User: The target is a cupin, possibly one domain of a larger protein: MKVNVDDISGTLVKDNETYVVFDNTTLNKLILSKTILYPEKSTTGHKHPGQEEIYHFVHGHGTIEVDALTQEVSPGSIVLINDGAFHRVHNVSSYENLVFVCIFDGKRDH

My starting binder is an antibody Fv: VH: DVQLQESGPSLVKPSQTLSLTCSVTGDSITSRRWSWIRKFPGNRLEYMGFVNDNGKTDYNPSLKSRISITRDTSKNQYYLDLNSVTTEDTATYYCANFFGRYWGQGTLVTVSA VL: DIVLTQSPATLSVTPGNSVSLSCRASQSTGMLFHWYQQKSHESPRLLIKYGSVRASGIPSRFSGSGSGTDFTLSINSVETEDFGMYFCQQHLISPLTFGGGTKLEIK

Computed backbone of the complex, before any changes:
């Protein structure tokens, strides 16, 4: 099955003032997720014990915190999140959305 | 339960500043992004800009030299100021939340000598 | 700017029949694409968000499909209250833009 970053064929799981999130749960062990993080917004920082995540940024500009490290992200940035690492994404733009795709193992708990 | 209502003059002379108020009830002005949108004669909609929940703004580039969107959190209101208007600014003006779930009823502003 | 082109400009239909309205974007909208209804003397009403998700309180006869640049709003069994203007909007790239509208009118 092929999908595109424009439409990952997912179910809407979050829709609020901070972001919109779609999850594609076709696979058994991995979830493909897409997040559109609105201007000047940040994700809730969290840890996922027992899970690894990959973030792939496709539109916009921002920063990601991974534990004590903060790095800039832009289209084409890929960030690997080790099991149990804290992570939080910030959209630093006052007008553009920050769009990224995630792949993680396990279930969404948040 | 969120409600928006536009208020201001219905007639403005060319070269003056058009000033409108949006009164918001049912939610705090600091909890959402709020926008101004206008509809011209002939049914064309134009997005004018917004104010973010932290007070920062973004404006349509076509209006950037003339537009100002501000808010007063104590009155739970936000405002549109459009400078140096011409007859081409005649339109129905709407306030709305950024995502377009809640809209005011709209107010027709005519720019005429 | 992302240009949205709606077709047809006017669509005449007898109540009870079904219709489809088209909107084409000049570049990908990333599924930040919405449909609005505006009846005479009323404010716009959000119908469909993200291409296919009905807004709260919208009847199931309204549905949206498509992705990327080509989107369709479908109304099954049009009712008399459905006549009016329909607009598409993209919400991905500033400035936000609307389509030119489709007028749905009684045949």
């Amino acid at each position: 099955m092929k999908v595109n970053v424009d439409d990952i064929s997912g179910t809407l799981v979050k829709d609020n003032e901070t972001y919109v999130v779609f999850d594609n749960t076709t696979l058994n062990k991995l979830i493909l997720s897409k997040t559109i993080l609105y201007p000047e917004k940040s994700t809730t920082g969290h840890k996922h014990p027992g899970q690894e995540e990959i973030y792939h940024f496709v539109h916009g500009h921002g920063t990601i915190e991974v534990d004590a490290l903060t790095q800039e992200v832009s289209p084409g940035s890929i960030v690997l999140i080790n099991d149990g690492a804290f992570h939080r994404v910030h959209n630093v733009s006052s007008y553009e959305n920050l769009v990224f795709v995630c792949i993680f193992d396990g279930k969404r708990d948040h | 339960d969120v409600q928006l209502q536009e208020s201001g003059p219905s007639l403005v002379k060319p070269s003056q500043t058009l000033s409108l108020t949006c009164s918001v009830t049912g939610d705090s002005i600091t909890s959402r992004r709020w926008s101004w949108i206008r509809k011209f004669p002939g049914n064309r909609l134009e997005y004018m800009g917004f104010v973010n929940d932290n007070g920062k703004t973004d404006y349509n580039p076509s209006l950037k030299s003339r537009i100002s969107i501000t808010r007063d959190t104590s009155k739970n209101q936000y405002y549109l100021d459009l400078n140096s208007v011409t007859t081409e600014d005649t339109a129905t003006y709407y306030c709305a939340n950024f995502f377009g779930r809640y809209w005011g009823q709209g107010t027709l502003v005519t720019v005429s000598a | 700017d992302i240009v949205l082109t709606q077709s047809p400009a006017t669509l005449s239909v007898t109540p009870g029949n079904s219709v489809s309205l088209s909107c084409r974007a000049s570049q990908s909208t990333g599924m930040l694409f919405h449909w609005y209804q505006q009846k005479s003397h009323e404010s716009p009403r959000l119908l469909i968000k993200y291409g296919s998700v009905r807004a709260s309180g919208i009847p199931s006869r309204f549905s949206g499909s498509g992705s990327g640049t080509d989107f369709t709003l479908s109304i099954n069994s049009v009712e008399t209250e459905d006549f009016g203007m329909y607009f598409c909007q993209q919400h991905l790239i500033s400035p936000l833009t609307f389509g030119g509208g489709t007028k749905l009118e009684i045949k």

Where does it sit?

Advisor: It covers target strands carrying D15, V20, F22, K34, I36 and H59, and loops carrying D6, D7, E17, Y38, E40, K41, Y95 and N97. Numbering runs sequentially along each chain, not by an antibody scheme. All structures and effects on binding here are computed, and none has been measured.

User: What happens with light S28T+L32F? In CDR-L1, S28 hydrogen-bonds to target D6 and L32 rests against target I36.

Advisor: Predicted binding is far weaker, so the starting design stays. The mutant has no reliable pose. Threonine adds a branch and phenylalanine a bulky ring; either might crowd the interface, but their effects cannot be separated.

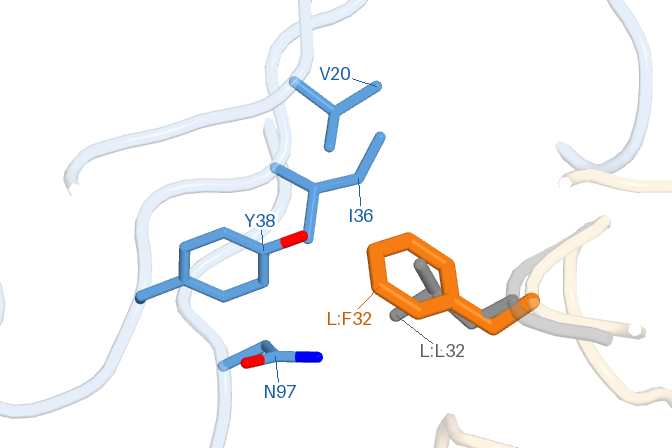
Light L32F near target V20, I36, Y38 and N97, with the old side chain gray, the new one orange and target residues blue. The close-ups each come from a single predicted structure, whose polar contacts are dashed; the description keeps to bonds found in a majority of the models.

User: How about heavy F98L + light M31N? F98, in CDR-H3, has no stable target contact, while M31, in CDR-L1, lies against target D6 and D7.

Advisor: The modelled interface improves, and both edits carry forward in the best design so far. Light N31 keeps those contacts and adds a hydrogen bond to the D6 backbone, though light V53 loses target L12. Heavy L98 still makes no lasting contact. An amide plausibly suits this polar loop, but neither edit is tested alone.

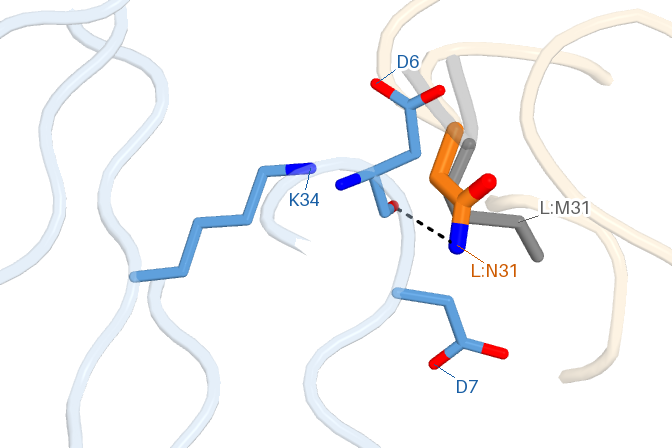
Light M31N beside target D6, D7 and K34.

User: And heavy R33W + light L92T? R33, in CDR-H1, leans on target Y38. L92, in CDR-L3, touches target H59 and hydrogen-bonds through its backbone to N97.

Advisor: The pair is computed to be highly unfavorable and is dropped. No dependable pose emerges. Tryptophan may fit poorly where flexible arginine lay, or threonine may be too short to cover H59.

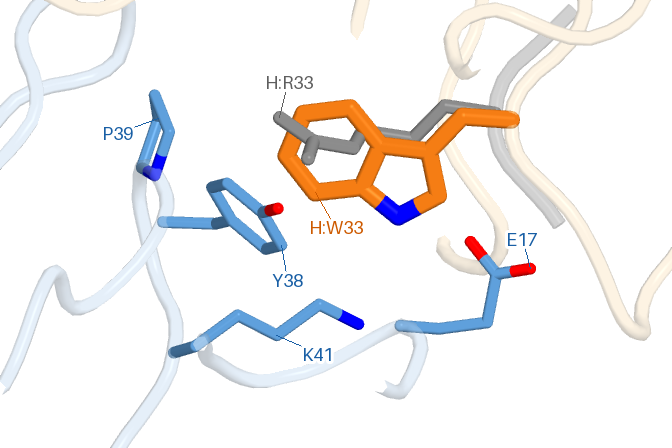
Heavy R33W with target E17, Y38, P39 and K41.

User: Light S94, in CDR-L3, only grazes target Y95. What does S94H do?

Advisor: It is predicted to be neutral and is not kept. Histidine does settle against Y95, so an added contact need not bring a gain.

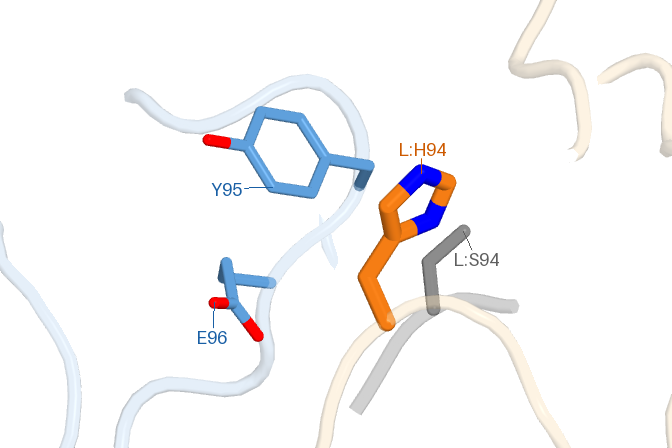
Light S94H near target Y95 and E96.

User: What about light Y50R? This CDR-L2 tyrosine hydrogen-bonds to target D15 and Y38 and lies against D15, V20 and F22.

Advisor: The modelled interface deteriorates sharply, so tyrosine stays. The mutant cannot be placed with confidence. Arginine could in principle pair with D15, but probably cannot replace an aromatic ring against the hydrophobic V20 and F22.

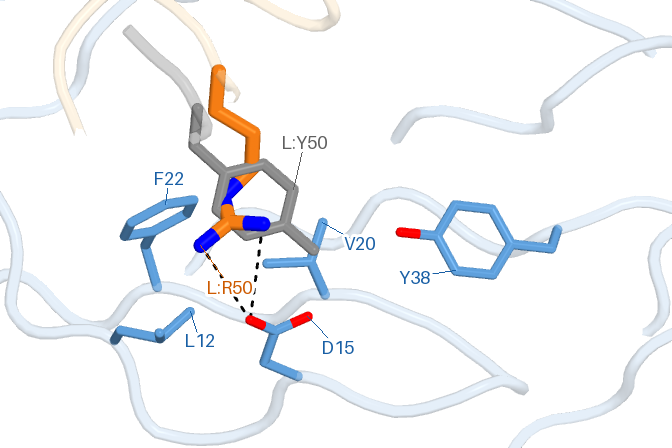
Light Y50R among target L12, D15, V20, F22 and Y38.

User: Heavy K56, in CDR-H2, lies along target E40 and forms a salt bridge with it. How does K56S fare?

Advisor: Predicted binding is weaker, and lysine is retained. Serine merely brushes target E40 and S94, apparently lacking the reach and charge to engage the glutamate.

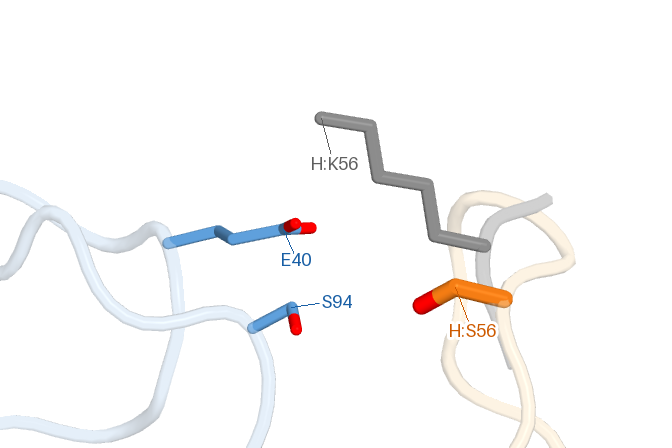
Heavy K56S near target E40 and S94.

User: And light T29I, at a CDR-L1 position with no consistent target contact?

Advisor: Predicted binding is essentially unchanged, so threonine stays. Isoleucine makes no steady contact either, though its neighbors shift. Light N31 replaces light G30 in hydrogen-bonding to target K34 and stops resting on D6, while light L32 gains target N97 and light S67 gains D6. These shifts seem to cancel.

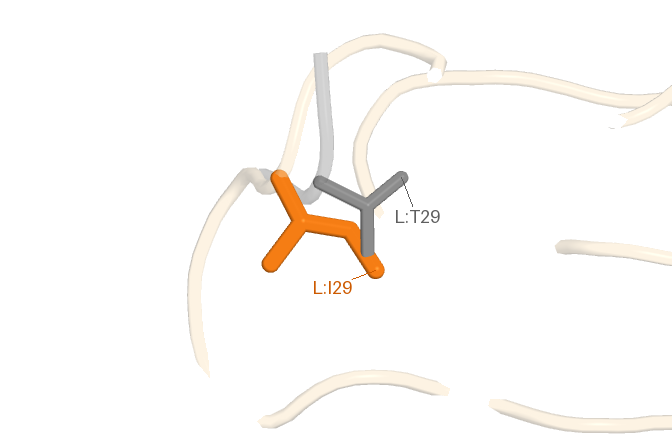
Light T29I, with no target residue close enough to be drawn.

User: What of light N31S+K49V? N31 touches target D6 and D7 and hydrogen-bonds to the D6 backbone. K49, in the framework, forms a salt bridge with target D15.

Advisor: This mutant is predicted to be strongly deleterious and is discarded. Its pose is uncertain. Valine cannot form the salt bridge and serine has less reach than asparagine, so either loss could be responsible.

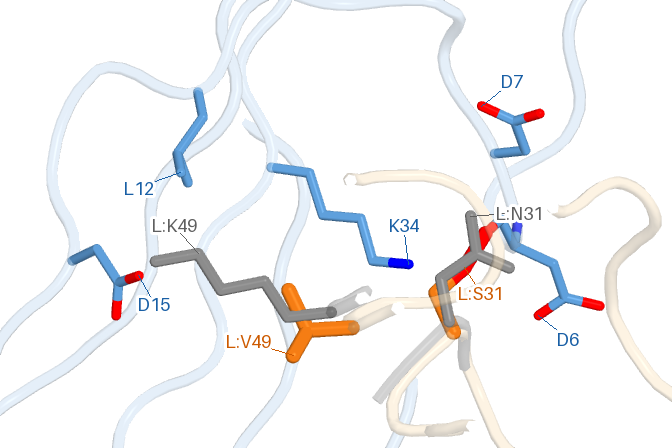
Light N31S+K49V with target D6, D7, L12, D15 and K34.

User: What does light Y50S do at the tyrosine that contacts target D15, V20, F22 and Y38?

Advisor: Predicted binding is much weaker, and the edit is rejected. There is no trustworthy pose. Serine keeps a hydroxyl but lacks the ring and its reach. Together with Y50R, this suggests the site needs tyrosine's broad, flat surface.

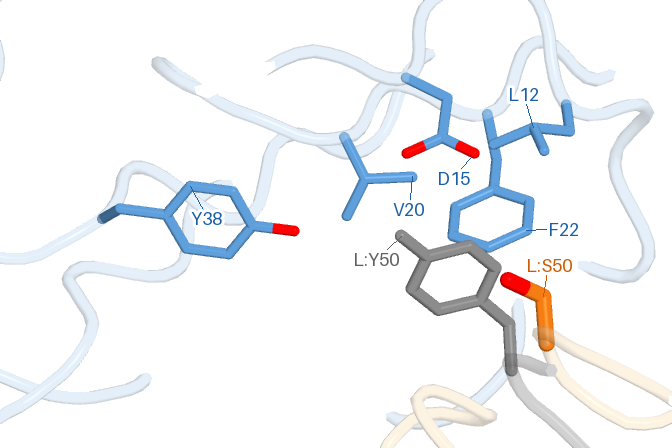
Light Y50S among target L12, D15, V20, F22 and Y38.

User: Heavy D58, in CDR-H2, rests against target Y95. What about D58N?

Advisor: The modelled interface is about as good as before, and aspartate stays. The similarly shaped asparagine also rests on Y95, suggesting that charge matters little here.

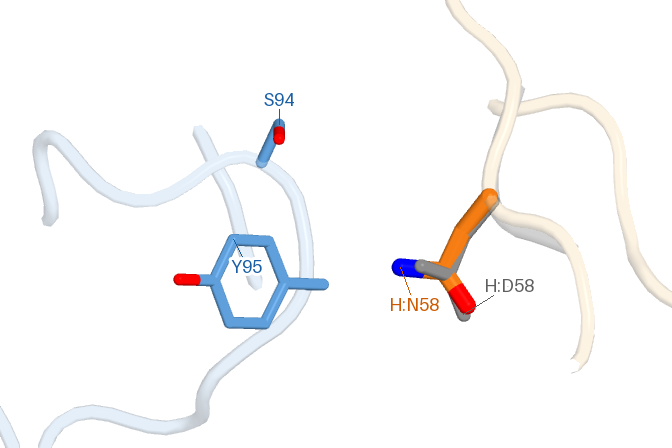
Heavy D58N beside target S94 and Y95.

User: And heavy N54D? This CDR-H2 asparagine hydrogen-bonds to target E40.

Advisor: That is computed to be unfavorable and is not adopted. Aspartate puts a negative charge near E40 in place of a hydrogen-bond donor. Repulsion likely outweighs a new contact between light L32 and target N97.

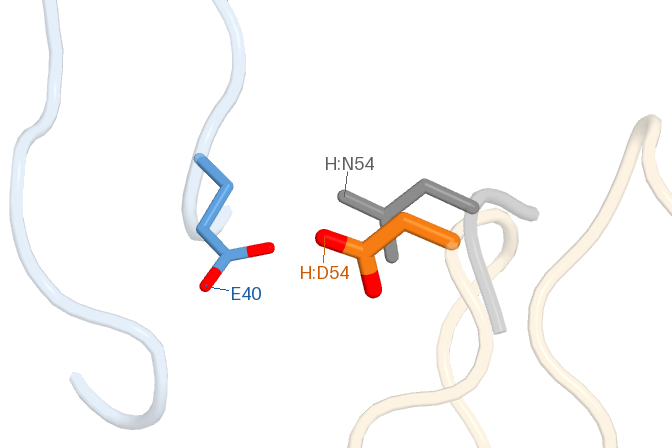
Heavy N54D beside target E40.

User: Light G30, in CDR-L1, hydrogen-bonds through its backbone to target K34. What happens with G30L?

Advisor: Predicted binding is stronger, and this mutant becomes the best design so far. Leucine preserves the backbone bond and nestles against target V5, D6, H59 and V99. It seems to fill a partly hydrophobic space that glycine leaves empty.

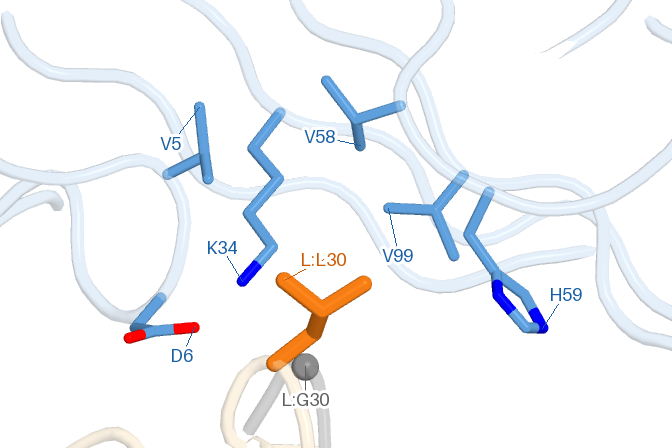
Light G30L among target V5, D6, K34, V58, H59 and V99.

User: In that design, light N31 rests on target D6. How does N31D fare?

Advisor: The modelled interface deteriorates, so asparagine remains. Aspartate contacts target D7 and K34, forming a salt bridge with K34, but brings its charge close to that of D7. Repulsion from the acidic loop probably costs more than the bridge returns.

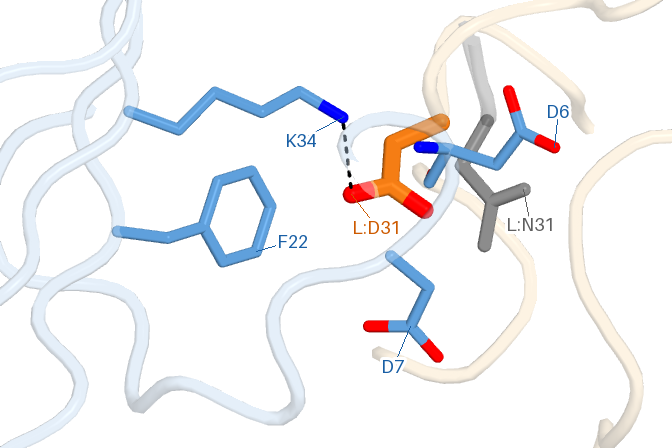
Light N31D with target D6, D7, F22 and K34.

User: What about light L30N? The leucine touches target V5, D6, H59 and V99, with its backbone bonded to K34.

Advisor: The edit is predicted to be deleterious, and leucine is kept. Asparagine hydrogen-bonds to K34 but loses the other contacts, and light N31 slips off D6. With glycine also less favorable, nonpolar bulk appears to be what counts.

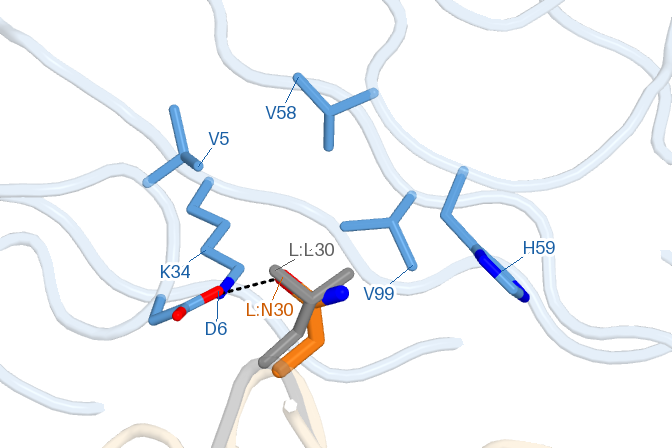
Light L30N among target V5, D6, K34, V58, H59 and V99.

User: Light I93, in CDR-L3, sits against target H59. What does I93V do?

Advisor: Predicted binding hardly changes, and isoleucine stays. The shorter valine only skims H59, so this contact seems to contribute little.

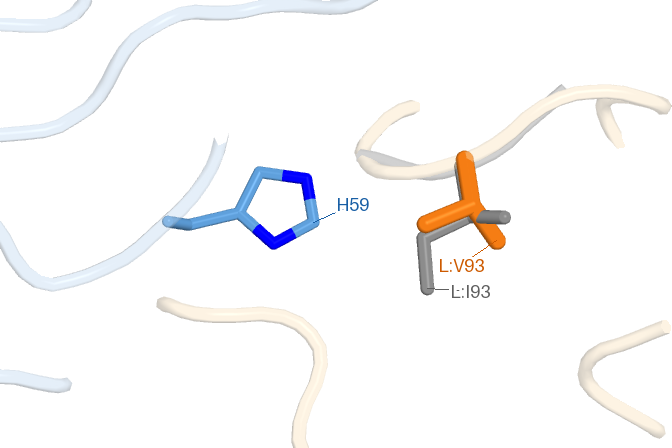
Light I93V beside target H59.

User: And heavy F99K? This CDR-H3 phenylalanine lies against target N16, E17 and Y38.

Advisor: It is predicted to be beneficial and joins the best design so far. Lysine forms a salt bridge with target D15 and a hydrogen bond to the N16 backbone. Light Y50 gains contact with target L12 but loses its hydrogen bond to Y38. A positive charge likely suits this acidic stretch better than a nonpolar ring.

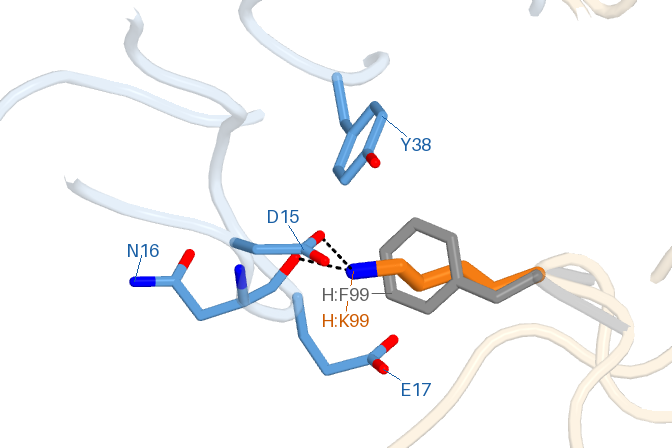
Heavy F99K with target D15, N16, E17 and Y38.

User: Which design is best overall?

Advisor: The one carrying heavy F98L+F99K and light G30L+M31N: VH: DVQLQESGPSLVKPSQTLSLTCSVTGDSITSRRWSWIRKFPGNRLEYMGFVNDNGKTDYNPSLKSRISITRDTSKNQYYLDLNSVTTEDTATYYCANLKGRYWGQGTLVTVSA VL: DIVLTQSPATLSVTPGNSVSLSCRASQSTLNLFHWYQQKSHESPRLLIKYGSVRASGIPSRFSGSGSGTDFTLSINSVETEDFGMYFCQQHLISPLTFGGGTKLEIK

Its predicted binding is far stronger than the starting design's, and its interface is modelled with confidence.

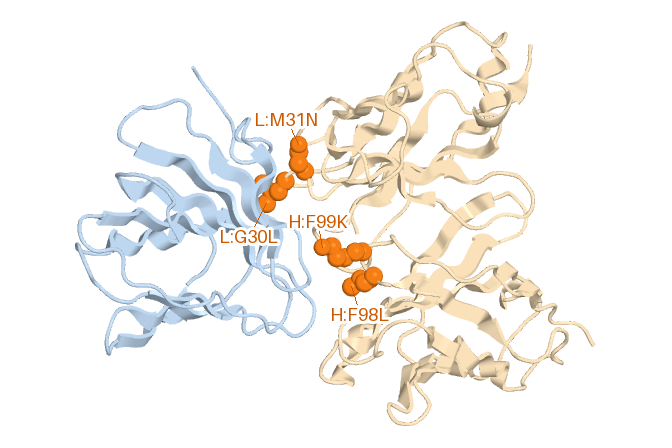
The final complex, with the target pale blue, the binder pale orange and side chains that differ from the start as orange spheres.

User: What does this target want from a binder?

Advisor: The predictions favor hydrophobic contact on its strands: tyrosine at light 50 over target V20 and F22, with its hydrogen bond to D15, and leucine at light 30 against target V5, H59 and V99.

Near the target's acidic residues, they favor positive charges and hydrogen-bond donors: lysine at heavy 99 for D15, lysine at heavy 56 and asparagine at heavy 54 for E40, and neutral asparagine at light 31 beside D6. Salt bridges from heavy R32 to target E17, heavy D53 to target K41 and light K49 to target D15 persist, though none is tested alone.

Heavy 58 and light 29, 93 and 94 tolerate the edits tried without predicted gain. Heavy R33 and light S28, L32, K49 and L92 change only in strongly unfavorable pairs, so their individual roles remain uncertain. Above all, the predictions argue against placing negative charges beside target D7 or E40, shortening heavy K56, making light 30 tiny or polar, and removing the ring at light 50.